# Side-chain changes in a minibinder against cyclic pyranopterin monophosphate synthase

The target is cyclic pyranopterin monophosphate synthase from Bacillota.

Target sequence: MDLTHFDNNGNAIMVDVTNKEVTERTAMAKGRIKVNKDVFDAIKNMTSKKGDVLGVARVAGIMATKRTSELIPMCHVLMITKSSIDFELFEERFEVEATCTVKVNGKTGVEMEALTGVSVALLTIYDMCKAMDKNMEINKIYLHKKTGGKSGDIENSR

Starting binder sequence: SKLVKNGAFFRYIERILTQEPELFSPDTVRKLQAVVDDIKANTDDVGIIPVEYVDEMIDLLENDPQ

Co-folded model of the target and the binder:
């Protein structure tokens, strides 16, 4: 498999999509932030001094999906039709899992948009909670699922 | 209706509408602004509002076609 982001002269390029079909394409990415008990309880009970942490993180993640081409230099500008962030709380581990789901009708997939959205949602939780916990860790960011591309569907669990 | 503490969320939506409206379609911006205006007209404290307003704003953002 050759790298797809280089032309025959070795110059960096965006992937050529001229001959690709417009299809409905979906990607779902997941990631986690591990926090201390005080932060977890504040998130769970909405008692954080910054208020609605998960709500702000959700919106920041959605916005990040729309800005992915500004952040990841070789990504195409896409007309996203749906972008969502959901959260799951794991009390035994003091972890918050964010899931970013992105849809497009287009010629290229939205894997990078989903990965960027989940990443920024987690960074937003980090920023809003950092006064209460100096040791938070963002981990396990991965592509969970993609559909609608010519290379086939993927589903990974972690 | 259940009330949600949303002060940072509301201020963030307001900031988006004033500083970066171009990230969303004009129709989405108009609808979001209408929800923000309705909240201001019908609630005593914009930092604690019925969850239905929060859900509506999230739905608009999630389904923006741009």
């Amino acid at each position: 498999m050759d790298l797809t982001h280089f032309d025959n002269n070795g110059n960096a390029i965006m992937v050529d999509v001229t001959n690709k079909e417009v299809t409905e394409r979906t990607a779902m990415a997941k990631g986690r932030i591990k926090v201390n008990k005080d932060v977890f309880d504040a998130i769970k009970n909405m008692t954080s001094k910054k208020g609605d942490v998960l709500g702000v993180a959700r919106v920041a993640g959605i916005m990040a999906t729309k800005r992915t081409s500004e952040l990841i230099p070789m990504c195409h500008v896409l007309m996203i039709t749906k972008s969502s962030i959901d959260f799951e709380l794991f009390e035994e581990r003091f972890e918050v899992e964010a899931t970013c789901t992105v849809k497009v009708n287009g010629k290229t997939g939205v894997e990078m948009e989903a990965l960027t959205g989940v990443s920024v949602a987690l960074l937003t939780i980090y920023d809003m909670c950092k006064a209460m916990d100096k040791n938070m860790e963002i981990n396990k960011i991965y592509l969970h699922k993609k559909t609608g591309g010519k290379s086939g569907d993927i589903e990974n669990s972690r | 209706s259940k009330l949600v503490k949303n002060g940072a969320f509301f201020r963030y939506i307001e900031r988006i509408l004033t500083q970066e409206p171009e990230l969303f379609s004009p129709d989405t911006v108009r609808k979001l602004q209408a929800v923000v205006d309705d909240i201001k007209a019908n609630t005593d404290d914009v930092g604690i509002i019925p969850v239905e307003y929060v859900d509506e704003m999230i739905d608009l953002l999630e389904n923006d076609p741009q």

All structures and effects described here are computed predictions, untested by experiment.

## 1. E62Y

The change E62Y is predicted to be harmful relative to the starting binder, which remains the template (the best design so far). In binder helix 3, E62 forms a salt bridge with target K82 and a backbone hydrogen bond with target S83. Tyrosine keeps that bond and adds others to target R58, I85 and D86, but the salt bridge goes, and binder L61 loses contact with target V59. The new bonds apparently do not repay these losses.

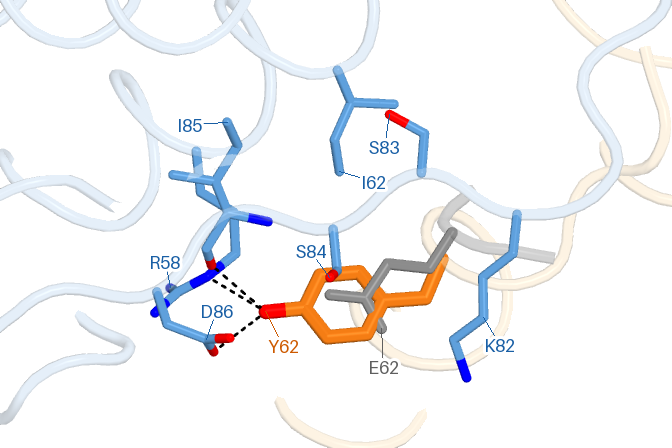
E62Y, with the old side chain gray, the new one orange, and target residues including R58, K82, S83 and D86 blue. Dashes in these pictures mark polar contacts in a single prediction; the text follows the consensus of the predictions, so the two can differ.

## 2. L23E/F24Q

L23E/F24Q is predicted to be harmless but no improvement, so the template stays. In this binder loop, E23 gains a salt bridge with target R67 but sits near the like-charged target E70. Q24 hydrogen-bonds to target K66, replacing the ring's packing against target M63 and K66. The polar gains may roughly cancel the repulsion and lost packing.

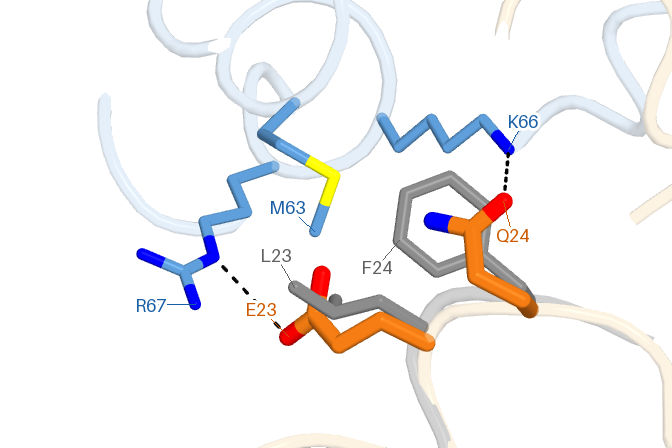
L23E/F24Q beside target M63, K66 and R67.

## 3. Y12R/N63R

The prediction for Y12R/N63R is neutral, and neither change is kept. In binder helix 1, Y12 covers target V56, V59, A60 and M63; arginine retains V59 and M63, plausibly through its aliphatic stem. Binder position 63 trades a hydrogen bond to target K82 for a glancing contact with target T81. Neither original side chain looks essential.

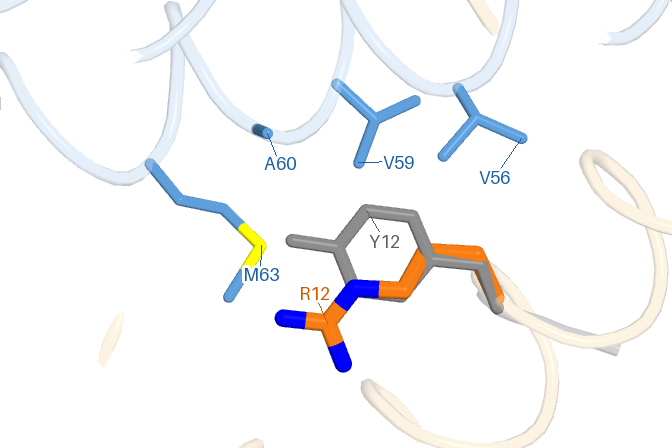
Y12R against target V56, V59, A60 and M63.

## 4. E20K/E62N

Together, E20K/E62N are predicted to be very harmful. Binder E20 pairs with target R67, whereas lysine puts two positive charges side by side. Binder N62 still touches target S84 but loses the links to target K82 and S83. Both changes remove acids facing basic residues, a likely cost whose shares cannot be separated here.

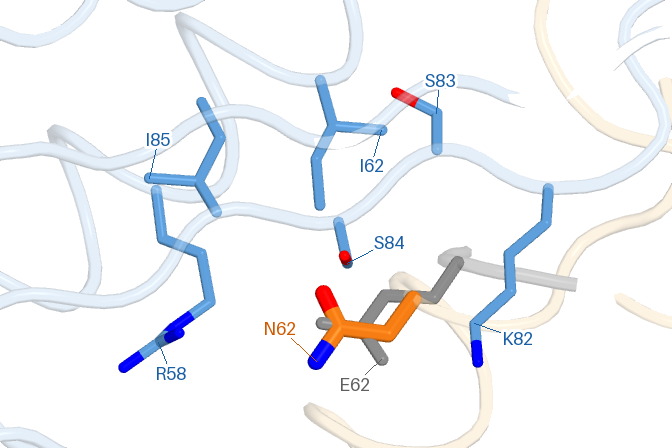
E62N near target K82, S83 and S84.

## 5. I16L/F24Q

I16L/F24Q is predicted to be helpful and becomes the template. Binder L16 rests against target M63, as isoleucine does. Binder Q24 also touches M63 but gives up target K66, while binder Y12 loses its contact with M63. These contacts do not explain the gain.

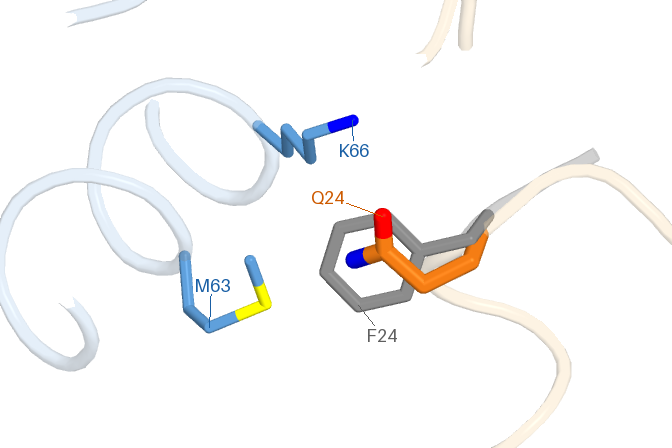
F24Q alongside target M63 and K66.

## 6. Q24F

The reversal Q24F is predicted to be harmless, with no gain, so the template keeps Q24. Either side chain lies against target M63. Because this variant differs from the start only by I16L, it points to leucine as the source of the previous improvement, perhaps because leucine favors a helix more than β-branched isoleucine does.

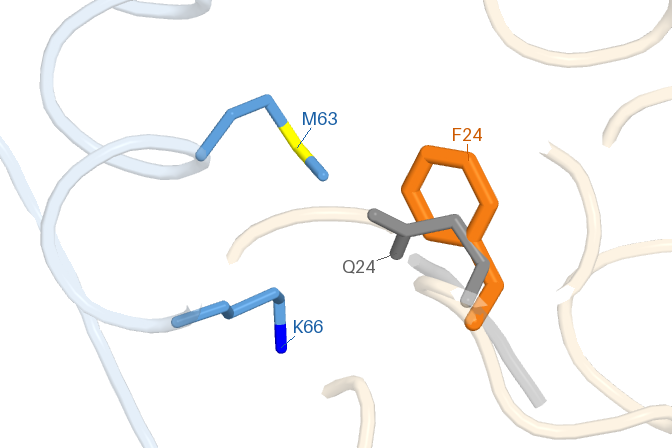
Q24F with target M63 and K66.

## 7. L23F/E62Q

L23F/E62Q comes out as strongly harmful in the prediction. Binder L23 spans target M63 and R67, but phenylalanine reaches only M63. Binder Q62 preserves glutamate's contacts with target S83 and S84, although neighboring N63 loses its hydrogen bond to target K82. E62 has no salt bridge in this template, so any cost of neutralizing it may involve longer-range attraction. Either change could be responsible.

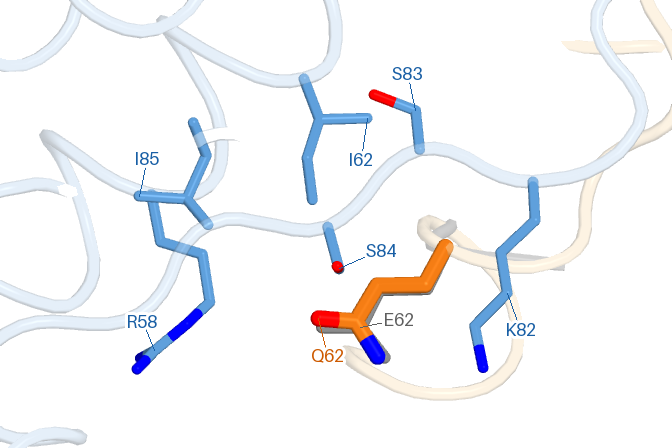
E62Q facing target K82, S83 and S84.

## 8. I13V/D55L

A large harmful effect is predicted for I13V/D55L. Shortening binder I13 removes its packing against target V59. Replacing binder D55 removes a salt bridge to target K50, which also loses touch with binder I58. Neither new side chain makes a lasting target contact, and both the hydrophobic and the ionic loss may contribute.

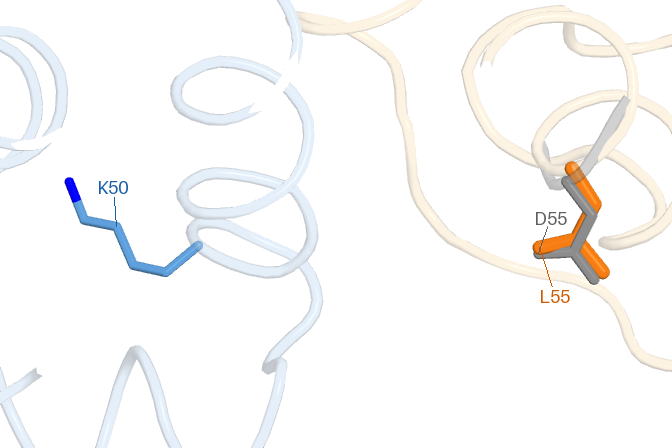
D55L and target K50.

## 9. V4A

V4A is predicted to be harmless, leaving the template as it is. Binder V4, on a strand, only grazes target T47, S48, K50 and G51, and alanine makes no consistent contact. There seems to be little packing to lose here.

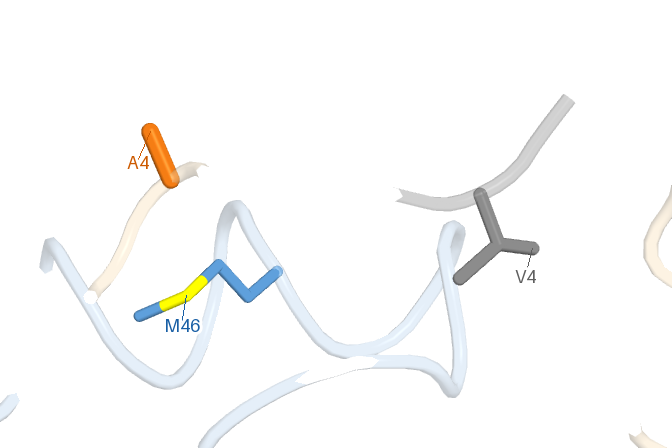
V4A near target M46, with the old binder superimposed on the new pose.

## 10. L23E/I58Y

L23E/I58Y is predicted to be severely harmful. In the template, binder L23 lies against target M63 and R67, and binder I58 against target K50 and R58. The variant cannot be placed reliably on the target, so its contacts are unknown. Since L23E is tolerated in variant 2, suspicion falls on the bulky tyrosine, though the different background leaves this unproven.

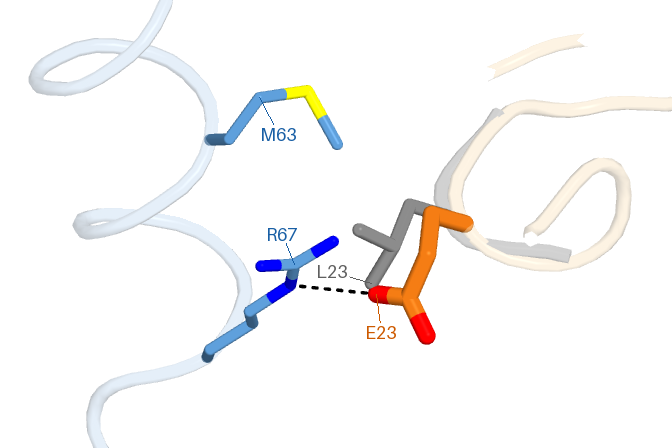
L23E with target M63 and R67.

## 11. V4L

With V4L, the predicted effect is neutral, and valine stays. Leucine loses valine's faint contact with the target loop around G51. Binder K5 also loses its backbone hydrogen bond to target D52, at no evident cost. A larger side chain seems no more useful here than a smaller one.

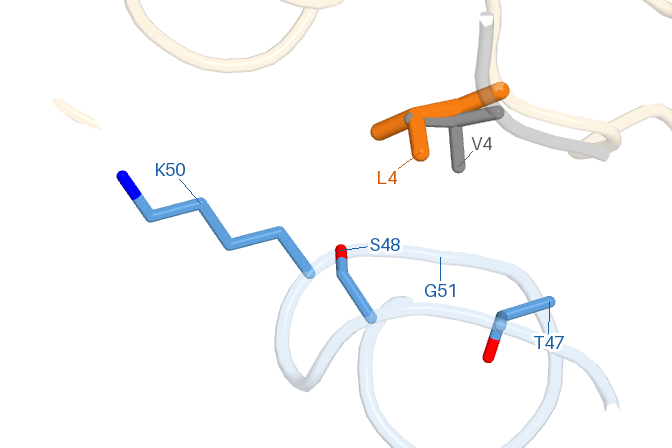
V4L beside target T47, S48, K50 and G51.

## 12. V4M/F9A

V4M/F9A is predicted to be harmless and is not carried forward. Binder M4 finds no stable contact. Binder F9 covers target G55, V56 and V59, while alanine keeps only G55, and several backbone hydrogen bonds to target D52 disappear. A new salt bridge from binder K5 to that aspartate may compensate, but the contacts do not fully explain such tolerance.

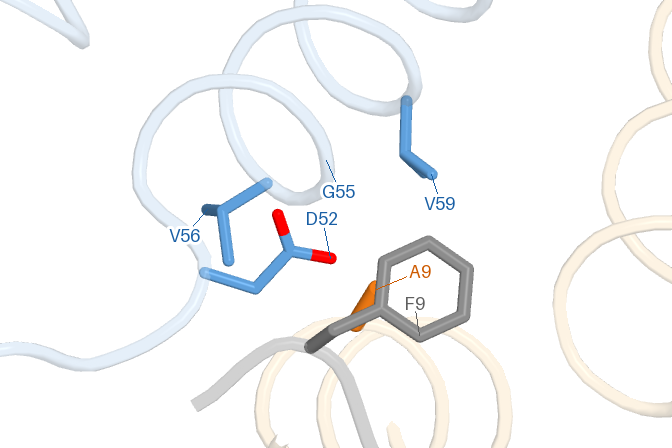
F9A over target D52, G55, V56 and V59.

## 13. N6S/Q24F

The pair N6S/Q24F is predicted to be helpful, and both changes enter the template. Binder position 6 brushes target D52 before and after, and binder position 24 stays on target M63. Q24F alone is neutral in variant 6, which implicates serine, alone or in combination. It may suit the turn into binder helix 1; the contacts themselves offer no explanation.

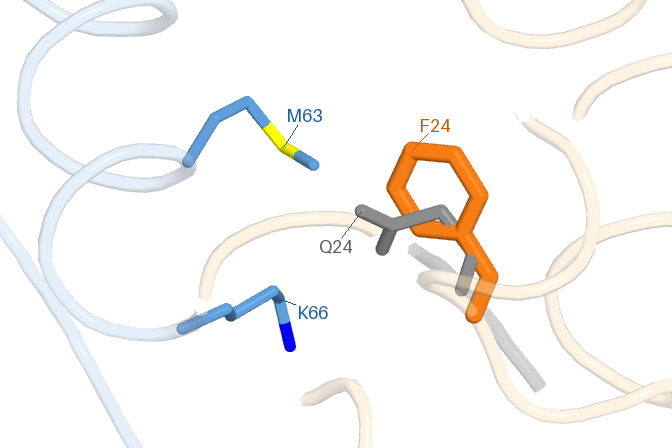
Q24F next to target M63 and K66.

## 14. G7H/A8K

G7H/A8K is harmless in the prediction, without displacing the template. Both binder positions keep their backbone hydrogen bonds to target D52, and K8 adds some packing against it. Bonds made by the main chain can survive a change of side chain, which probably explains the tolerance.

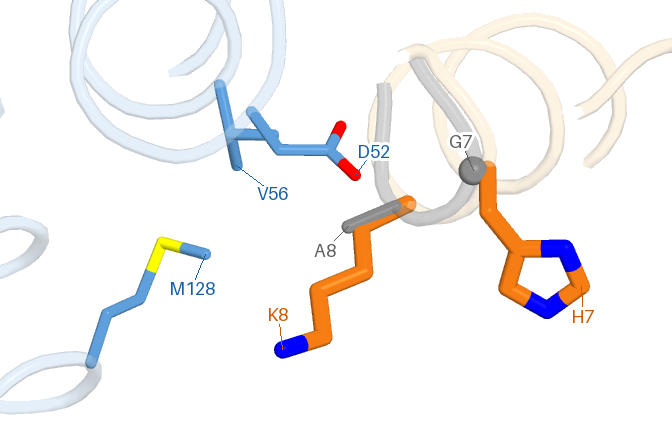
G7H/A8K near target D52, V56 and M128.

## 15. Y12L

Y12L is predicted to be helpful and joins the template. Leucine keeps target V56 and V59 but releases A60. Nearby, binder L23 gains target K66 and binder F24 gains target I62 and K66, while binder L16 leaves target M63. A compact hydrophobic residue may fit the valines while letting the binder loop settle closer.

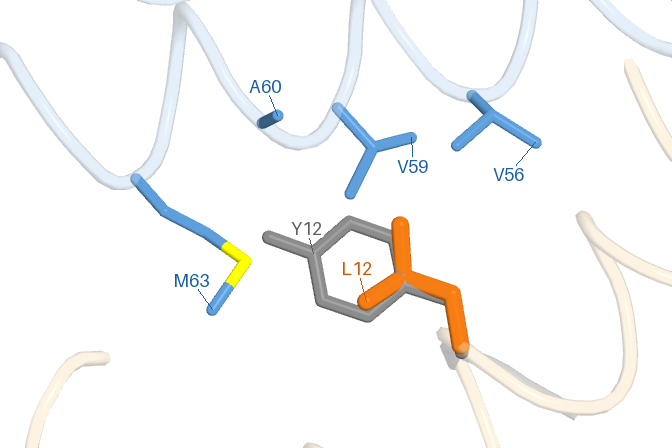
Y12L against target V56, V59, A60 and M63.

## 16. D64P

For D64P, the predicted effect is harmful, so aspartate stays. Binder D64 forms a salt bridge with target K66, whereas proline merely skims target T81. Binder Q66 also loses its backbone hydrogen bond to target K66. New salt bridges, from binder E22 to target R67 and binder E62 to target R58, apparently cannot make up for loosening the tail.

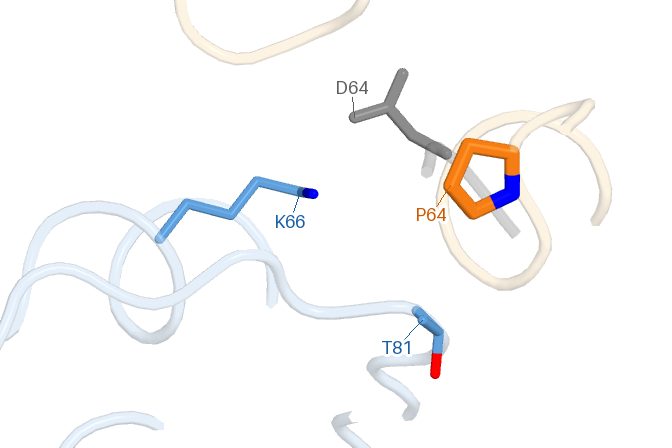
D64P with target K66 and T81.

## 17. I58W/P65L

I58W/P65L is predicted to be very harmful and is not kept. Binder I58 touches target R58, and tryptophan extends to target K50 and V59 as well. Binder position 65 moves from the edge of target M79 and I80 onto target V59 and I62. The binder shifts, and its F9 loses target G55 and V59. Either larger side chain may be disturbing the fit.

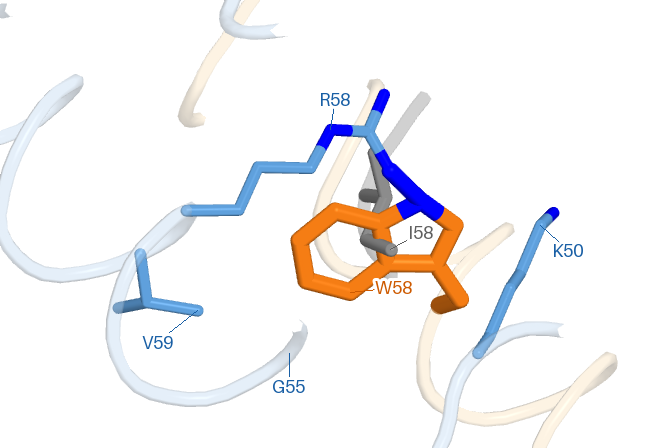
I58W among target K50, G55, R58 and V59.

## The final design and what the target favors

The best design is variant 15, which carries N6S/Y12L/I16L relative to the start. It is predicted to be far better than the starting binder, with a confidently modelled interface.

Final sequence: SKLVKSGAFFRLIERLLTQEPELFSPDTVRKLQAVVDDIKANTDDVGIIPVEYVDEMIDLLENDPQ

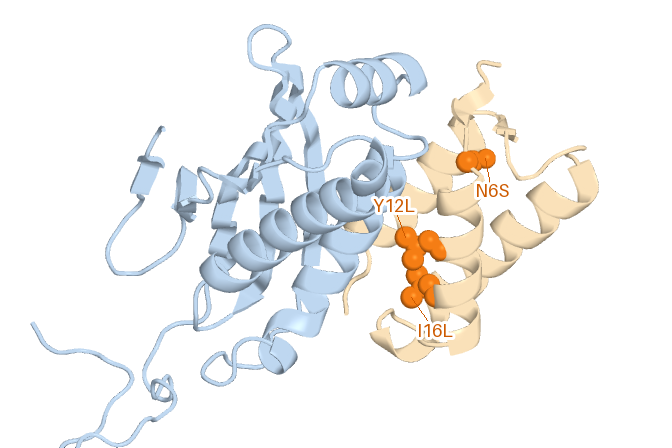
The final complex, with the target pale blue, the binder pale orange and side chains that differ from the start as orange spheres.

The predictions favor hydrophobic cover for the target helix bearing V56, V59, I62 and M63, supplied by binder F9, L12, I13, L23, F24 and L61. Leucine is preferred at binder positions 12 and 16, and serine at 6, although the last two make little direct contact in the final model. The rings at binder positions 9 and 24 appear replaceable in the backgrounds tried.

Around this patch, the predictions favor acids facing the target's basic residues: binder E20 with target R67, binder D55 with target K50, and binder D64 with target K66. Only the last is probed by a single change. Binder E62, whose backbone pairs with target S83, is also best retained, as every variant replacing it fares worse. Target D52 is held by the backbone of binder residues 5 and 7 to 9, and the side chains tried at 7 to 9 are tolerated.

The changes to avoid are tyrosine at binder position 62 and proline at 64. On the weaker evidence of paired changes, the predictions also disfavor removing the acids at binder positions 20 and 55, shortening I13, and placing aromatic bulk at 23 or 58.